Variants of a helical minibinder against an HxlR family transcriptional regulator

The surface covered by the binder was a patch of aromatic and aliphatic side chains, contributed by several helices and their neighboring loops and bordered by glutamates and lysines. It belonged to an HxlR family transcriptional regulator from the FCB group of bacteria. All structures and outcomes described here were computed, and none was checked at the bench.

Target sequence: MEANKKRSDCPLSCSLDVFGDKWSLLIIRDLMFFQKSTYNDFLKSAEGIATNILASRLKGLEENGIIEKSVHPDSKAKILYRLTPKGIDLLPIIMEVYIWSDKYYEMPAELKATIKEAKNDKDKFVKLVTKELKSKMTEKKGNS

Starting binder, 64 residues: PSLKERLARLERDLAGAKALYSRLRAAGSSKEAIDDARMRVIFLRFDIYDMRERVKKQEARENQ

A model of the two together, with the target as the first chain:
């Protein structure tokens, strides 16, 4: 954590220091919803993040306790990224961004039904998705 | 399998998942079973969106 690098004590400002750039929330989205967990997965995202930017954002997210990394058990050269509980707690915020965007921009057809469901009962949607994300935190349980 | 073949599989999986969700609701199944089916539909929709973007990117690259 960069505890001494705050611009102010304002909670909004503190939060933006963590995820207020163009890329950090997209990396979190990829971890939450798109079954992405490796450096190369994030490079393949449609928004086209440059390698130096991706490396910097992953480091910052890790230092702020949003994600953690581990070595893949099948390949030592392969780093797996996962959301922490702190990172999973960003889900309601990301949902509100989708809901806000749906008011003003065209939503992809594949996602409209999901966002409509989320708007109908936000608390239930967050609870269901959080349960799945927490289940994936222990995905290293053997598949036999 | 190609990206397009994987997308077609996901689309079939979504159709099946939606049908199961509907049947469980109509049958008055347990809250846990209904919620699990709903969650699967939610994540399949995200998977399909991501796969469609990957297919578009692949096609754009092949046209270069």

The starting binder met the target with its second helix. In the middle, binder F46 sat among target F33, F34, Y98, L111 and T114, flanked by binder I42, F43 and Y49. Toward either end, binder D35, R38, D50 and R52 formed salt bridges with target K124, E117, K36 and E110, respectively. Each variant was made by mutating the running best, initially this starting binder, and was compared with it.

R52Y scored about level with the starting binder. The arginine had paired with target E110, whereas the tyrosine leaned against target P108. Binder Y49 also lost touch with E110, but binder L14 moved against that glutamate and binder R45 formed a new salt bridge to it, which may have compensated. The mutation was not kept.

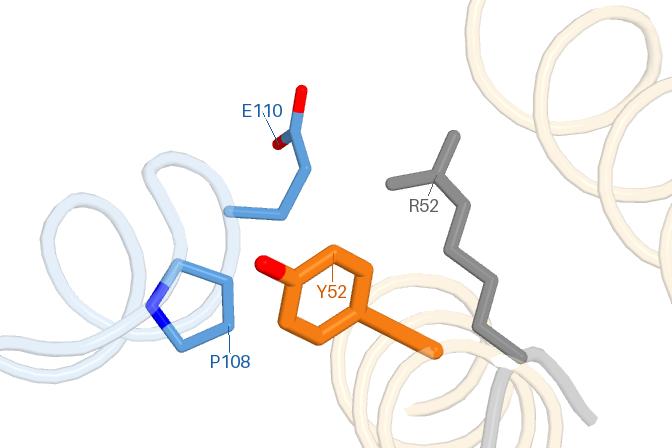
R52Y beside target P108 and E110, with the old side chain in gray, the new one in orange and target residues in blue. Only one of the repeated predictions is pictured each time, with dashes for its possible hydrogen bonds; the discussion ignores those that don't recur across predictions.

D36Y/R52E made no appreciable difference to predicted binding and was set aside. Binder D36 had only grazed target K131, and the tyrosine found no steady partner. Reversing the charge at position 52 removed the salt bridge to target E110 and left a faint contact with target P108. Binder R45 again came against E110 as binder Y49 left it.

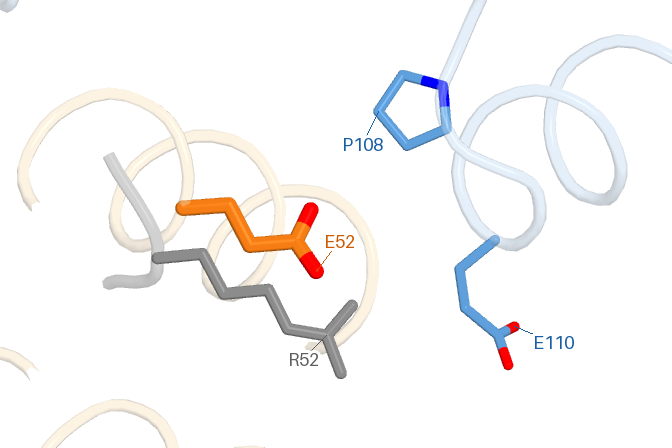
R52E with target P108 and E110.

K57A was, by the model, about as likely to bind as the running best. The lysine, near the end of the second helix, had just brushed target S45, and alanine made no lasting contact. There was apparently little to lose by shortening this side chain, and the starting binder stayed in place.

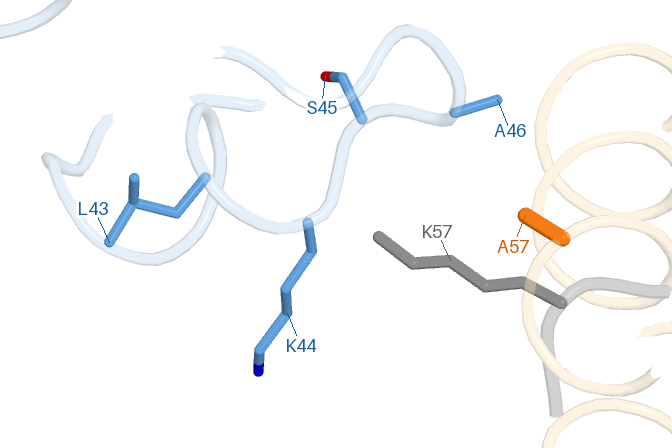
K57A near target L43, K44, S45 and A46.

F46W/Y49R brought neither a predicted gain nor a loss and was not adopted. Tryptophan kept the contacts with target F33, F34, Y98 and L111, giving up target T114, which formed a hydrogen bond with binder R45 instead. Arginine at position 49 lost target F34, stayed against target P108 and L111, and added a salt bridge to target E110. Binder F43 also reached target L133. The mutations may each have been neutral or may have offset one another.

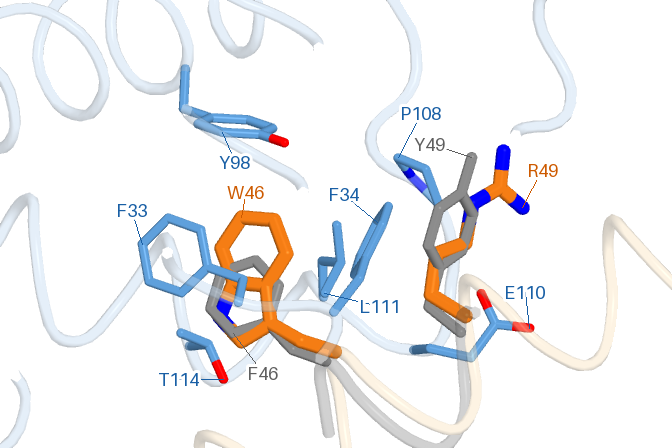
F46W/Y49R among target F33, F34, Y98, P108, E110, L111 and T114.

F43E/K57V scored above the starting binder and became the running best. Binder F43 had rested against target F33, V129 and E132. The glutamate gave up that packing and formed a salt bridge with target K136, despite lying near the like charge of E132. Valine at position 57 settled against target A46, a small nonpolar partner. A polar residue may suit the charged border at position 43, or the valine contact may have helped, but neither mutation was tried alone.

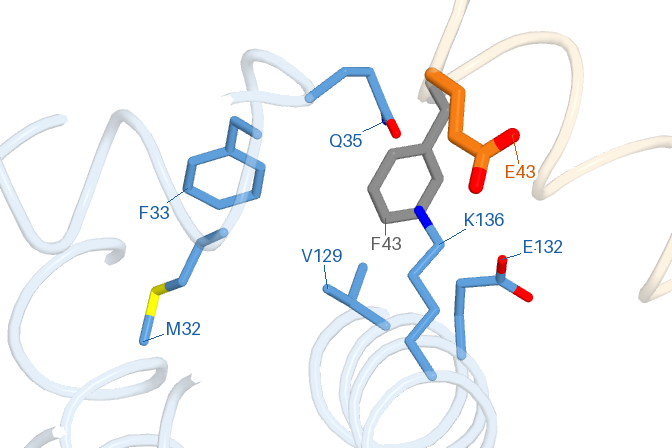
F43E with target M32, F33, Q35, V129, E132 and K136.

E53I/V57M left the prediction essentially unchanged. Isoleucine at position 53 only skimmed target A46, as the glutamate had, and methionine took over the valine's contact with the same alanine. The extra nonpolar surface found no new partner on this loop, and neither mutation was carried forward.

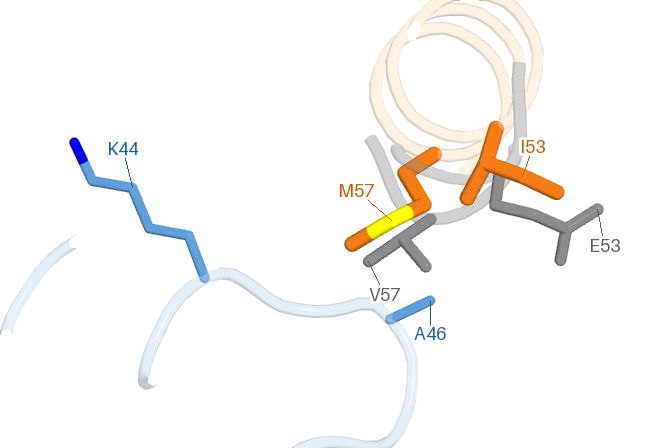
E53I/V57M beside target K44 and A46.

M39K produced a large predicted loss and was discarded. In the running best, the methionine lay across target L128, V129 and E132. Lysine kept L128 and formed a salt bridge with E132 but no longer reached V129, while elsewhere binder I48 gained contact with target E110. A likely explanation is that placing a charge against this partly hydrophobic helix face cost more in lost hydration and packing than the ion pair returned.

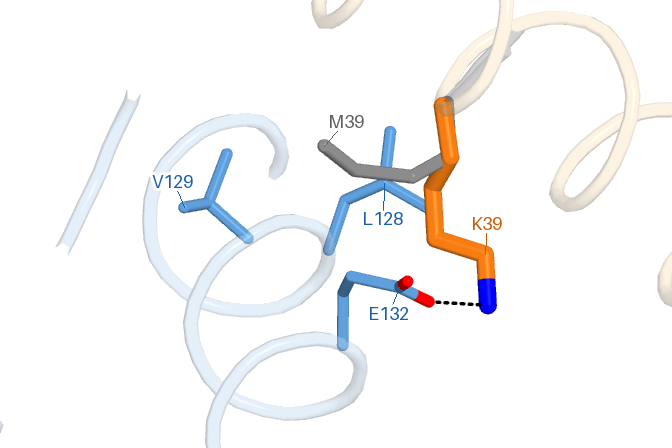
M39K against target L128, V129 and E132.

R52H scored on a par with the running best. Histidine remained against target E110, replacing the salt bridge with a hydrogen bond, and binder E43 came into contact with target E132. One polar interaction with E110 seemed to serve about as well as another, and R52 was retained.

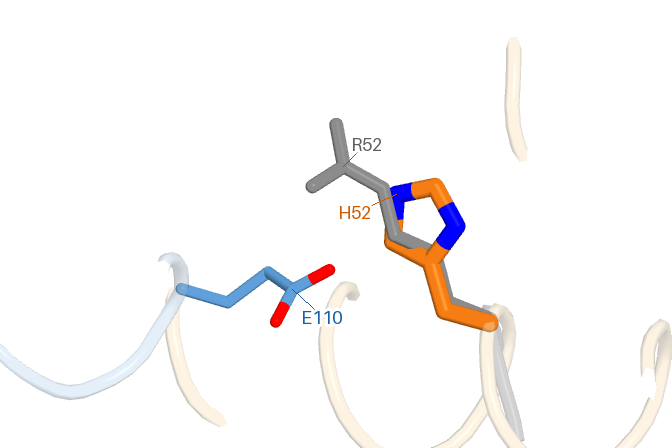
R52H next to target E110.

F46V/E53L was less likely to bind, by the model, and was dropped. Valine still touched target F33 and F34 but fell short of target Y98, L111 and T114, which the phenylalanine ring had reached. Leucine at position 53 had the same marginal contact with target A46 as its predecessor. The contacts pointed to the underfilled hydrophobic center as the cause, although this variant did not separate the mutations.

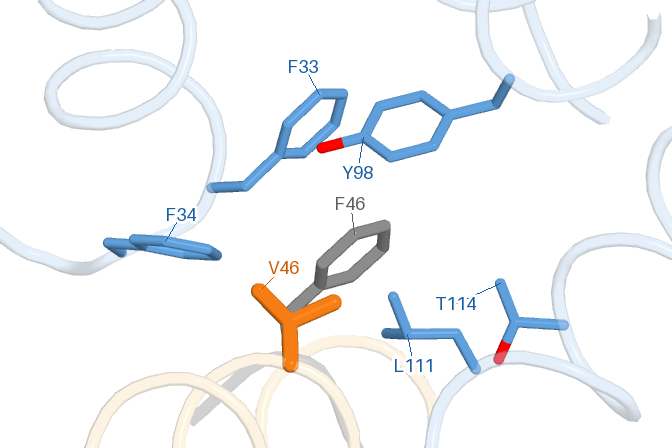
F46V among target F33, F34, Y98, L111 and T114.

Y49H gave a large predicted gain and joined F43E/K57V in the running best. Histidine preserved the tyrosine's contacts with target F34, P108, E110 and L111 and added a hydrogen bond to E110. Nearby, binder R45 gained a hydrogen bond to target T114, and binder I48 came against target E110. The smaller ring plausibly fitted this mixed site better, offering a flat face to the nonpolar residues and a well-placed nitrogen to the carboxylate.

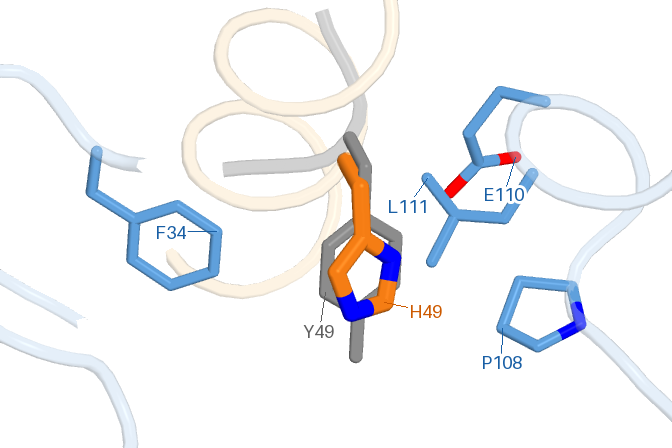
Y49H with target F34, P108, E110 and L111.

D47L made the binder more likely to bind, by the model, and was carried forward. The aspartate had made only glancing contact with target F33, F34 and Q35, whereas leucine nestled against F34 and Q35. Exchanging a carboxylate for a hydrocarbon side chain beside an aromatic ring probably extended the hydrophobic center of the interface.

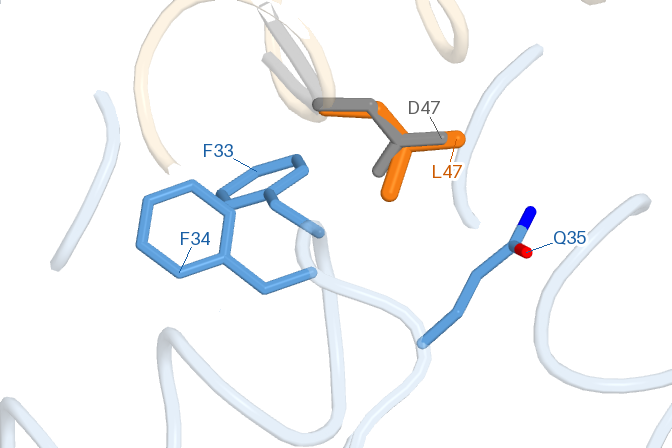
D47L beside target F33, F34 and Q35.

K18E/E43K scored about the same as the new running best and was not kept. Position 18, on the binder's first helix, had no stable target contact with either residue. At position 43, lysine paired with target E132 and lay near the like charge of target K136, mirroring the glutamate's arrangement. With both charges present on the target here, either sign met an attraction and a repulsion, which may explain the tie.

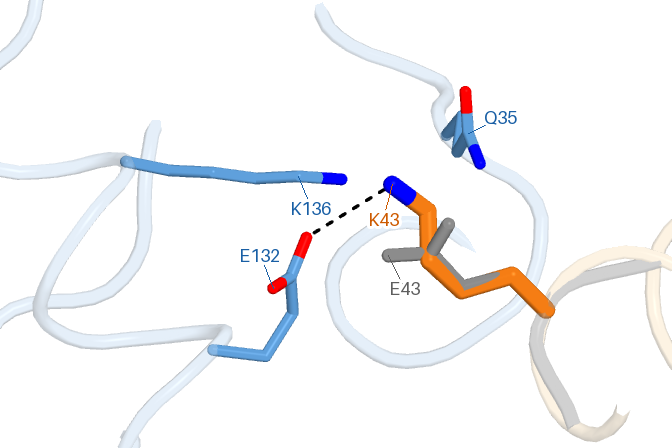
E43K with target Q35, E132 and K136.

R52K was neutral in the prediction, so the arginine stayed. Lysine reproduced both the packing and the salt bridge with target E110, as expected of another long, positively charged side chain. Binder H49 lost its contact with target F34 at no evident cost.

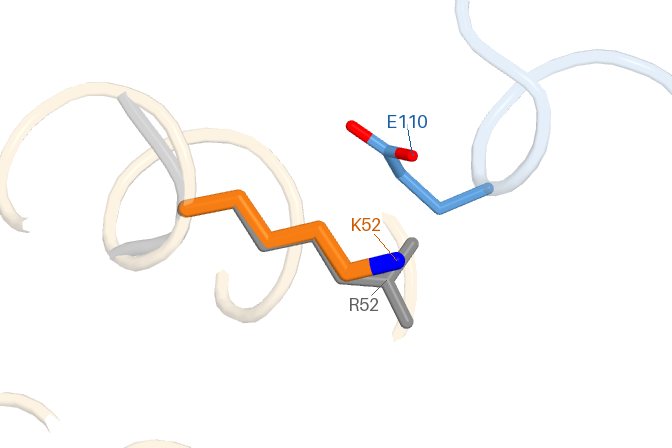
R52K next to target E110.

I42W/R45K came out level with the running best and was not adopted. Isoleucine had touched target T114 and F125, and tryptophan extended this to target E117, L128 and V129, with a hydrogen bond to E117. Lysine at position 45, however, lost the arginine's hydrogen bond to T114 and salbridge to E117. Farther along, binder D35 paired with target K124, binder K31 approached like charges, and binder R38 left target L128. Gains and losses may have canceled.

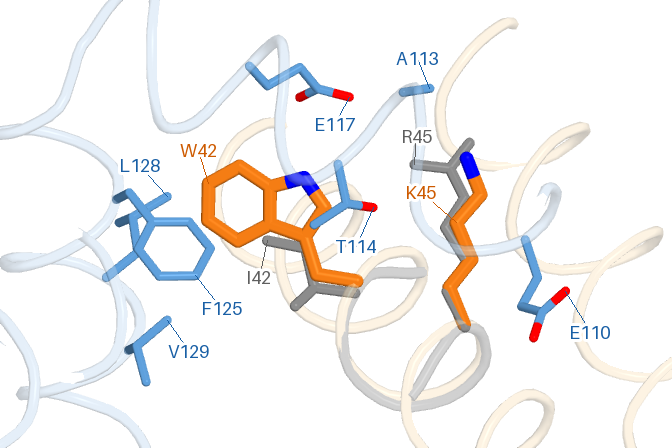
I42W/R45K with target E110, A113, T114, E117, F125, L128 and V129.

R6Q/K18Q had no clear effect on modeled binding. Both positions lay on the binder's first helix and had no steady contact with the target before or after mutation. Their positive charges appeared to matter little to the interface, and the running best was unchanged.

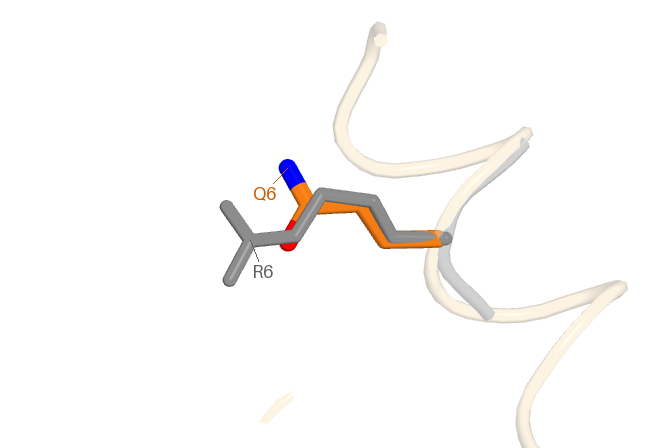
R6Q, with no target residue close enough to be drawn.

R38Q scored neither clearly above nor below the running best and was left out. Glutamine gave up the salt bridge to target E117 but replaced a like-charge approach to target K124 with a hydrogen bond, while staying against target L128. Binder D36 also paired with target K131, and binder E43 formed a hydrogen bond with target Q35. This looked like an even exchange of polar contacts.

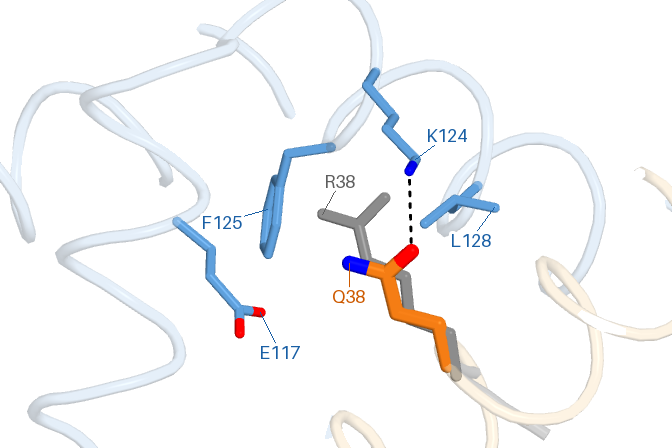
R38Q among target E117, K124, F125 and L128.

I48Y/H49N scored far below the running best and was rejected. Tyrosine at position 48 touched target E110, as isoleucine had. Asparagine at position 49 kept only target L111, losing target F34, P108 and E110 along with the hydrogen bond. Binder R52 let go of E110 as binder L14, K18 and R45 engaged it, and binder R54 left target K44. Loss of the histidine ring was a plausible cause, though the bulkier residue at position 48 could also have driven the rearrangement.

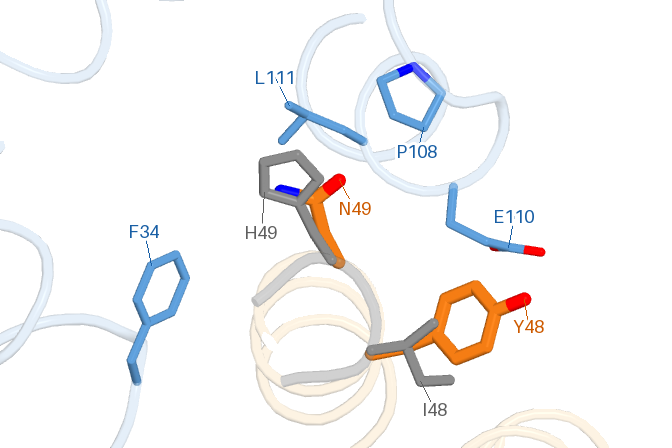
I48Y/H49N with target F34, P108, E110 and L111.

S22A left the binder about as likely to bind as before, by the model, and was not taken up. Neither serine nor alanine at this first-helix position made a lasting target contact. Binder H49 again slipped away from target F34, suggesting that this particular contact was dispensable.

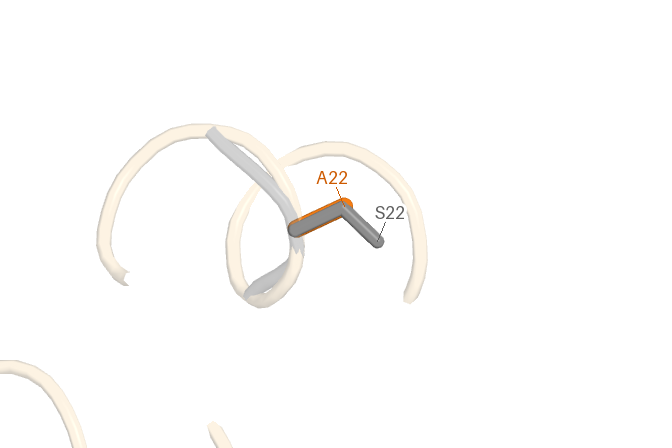
S22A, with no target residue near enough to appear.

F46S resulted in a predicted loss, and the phenylalanine was retained. Like valine, serine stayed in touch with target F33 and F34 but could not reach target Y98, L111 or T114. Here the mutation stood alone, which supported the inference that position 46 needed a large side chain to span the hydrophobic center.

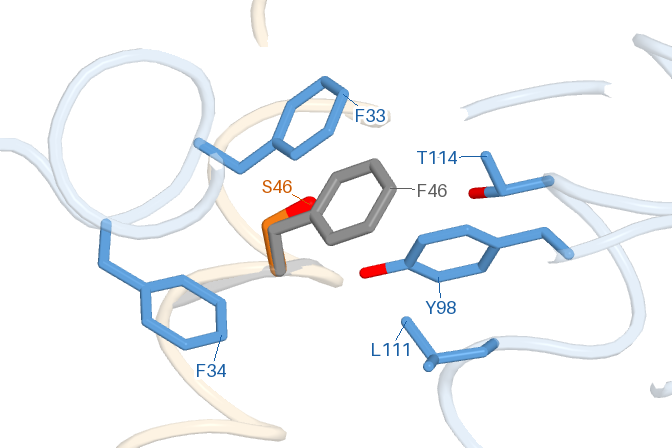
F46S among target F33, F34, Y98, L111 and T114.

The best design overall was F43E/D47L/Y49H/K57V. It scored far above the starting binder, and its interface was predicted with confidence.

Final binder: PSLKERLARLERDLAGAKALYSRLRAAGSSKEAIDDARMRVIELRFLIHDMRERVKVQEARENQ

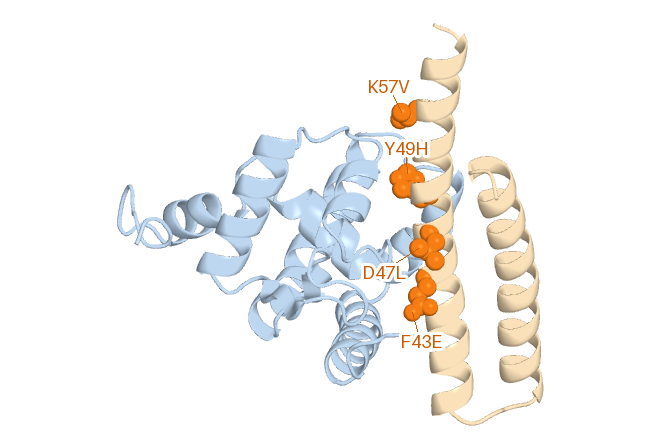
The whole final complex, with the target in pale blue, the binder in pale orange and side chains that differ from the start as orange spheres.

For this target, the predictions favored a helix whose interface was carried by binder positions 39, 46, 47 and 49. Position 46 called for a large aromatic side chain reaching from target F33 and F34 to Y98 and L111. Phenylalanine served, and tryptophan was tolerated alongside Y49R. Nonpolar residues were preferred on either side, with methionine at position 39 against target L128 and V129, and leucine at position 47 against target F34. At position 49 the model favored histidine, a compact ring able to lie against target P108 and L111 while forming a hydrogen bond to target E110.

Around that center, the predictions favored a charged residue at binder position 43 combined with a nonpolar one at 57, although their separate contributions remained unresolved. Binder positions 38 and 52 and the sampled first-helix sites accepted substitution with little effect. The changes to avoid, by the model, were a small residue at 46, lysine at 39 and the I48Y/H49N combination. An added salt bridge was no guarantee of a predicted gain, and filling the hydrophobic patch while keeping charges at its border appeared the better guide.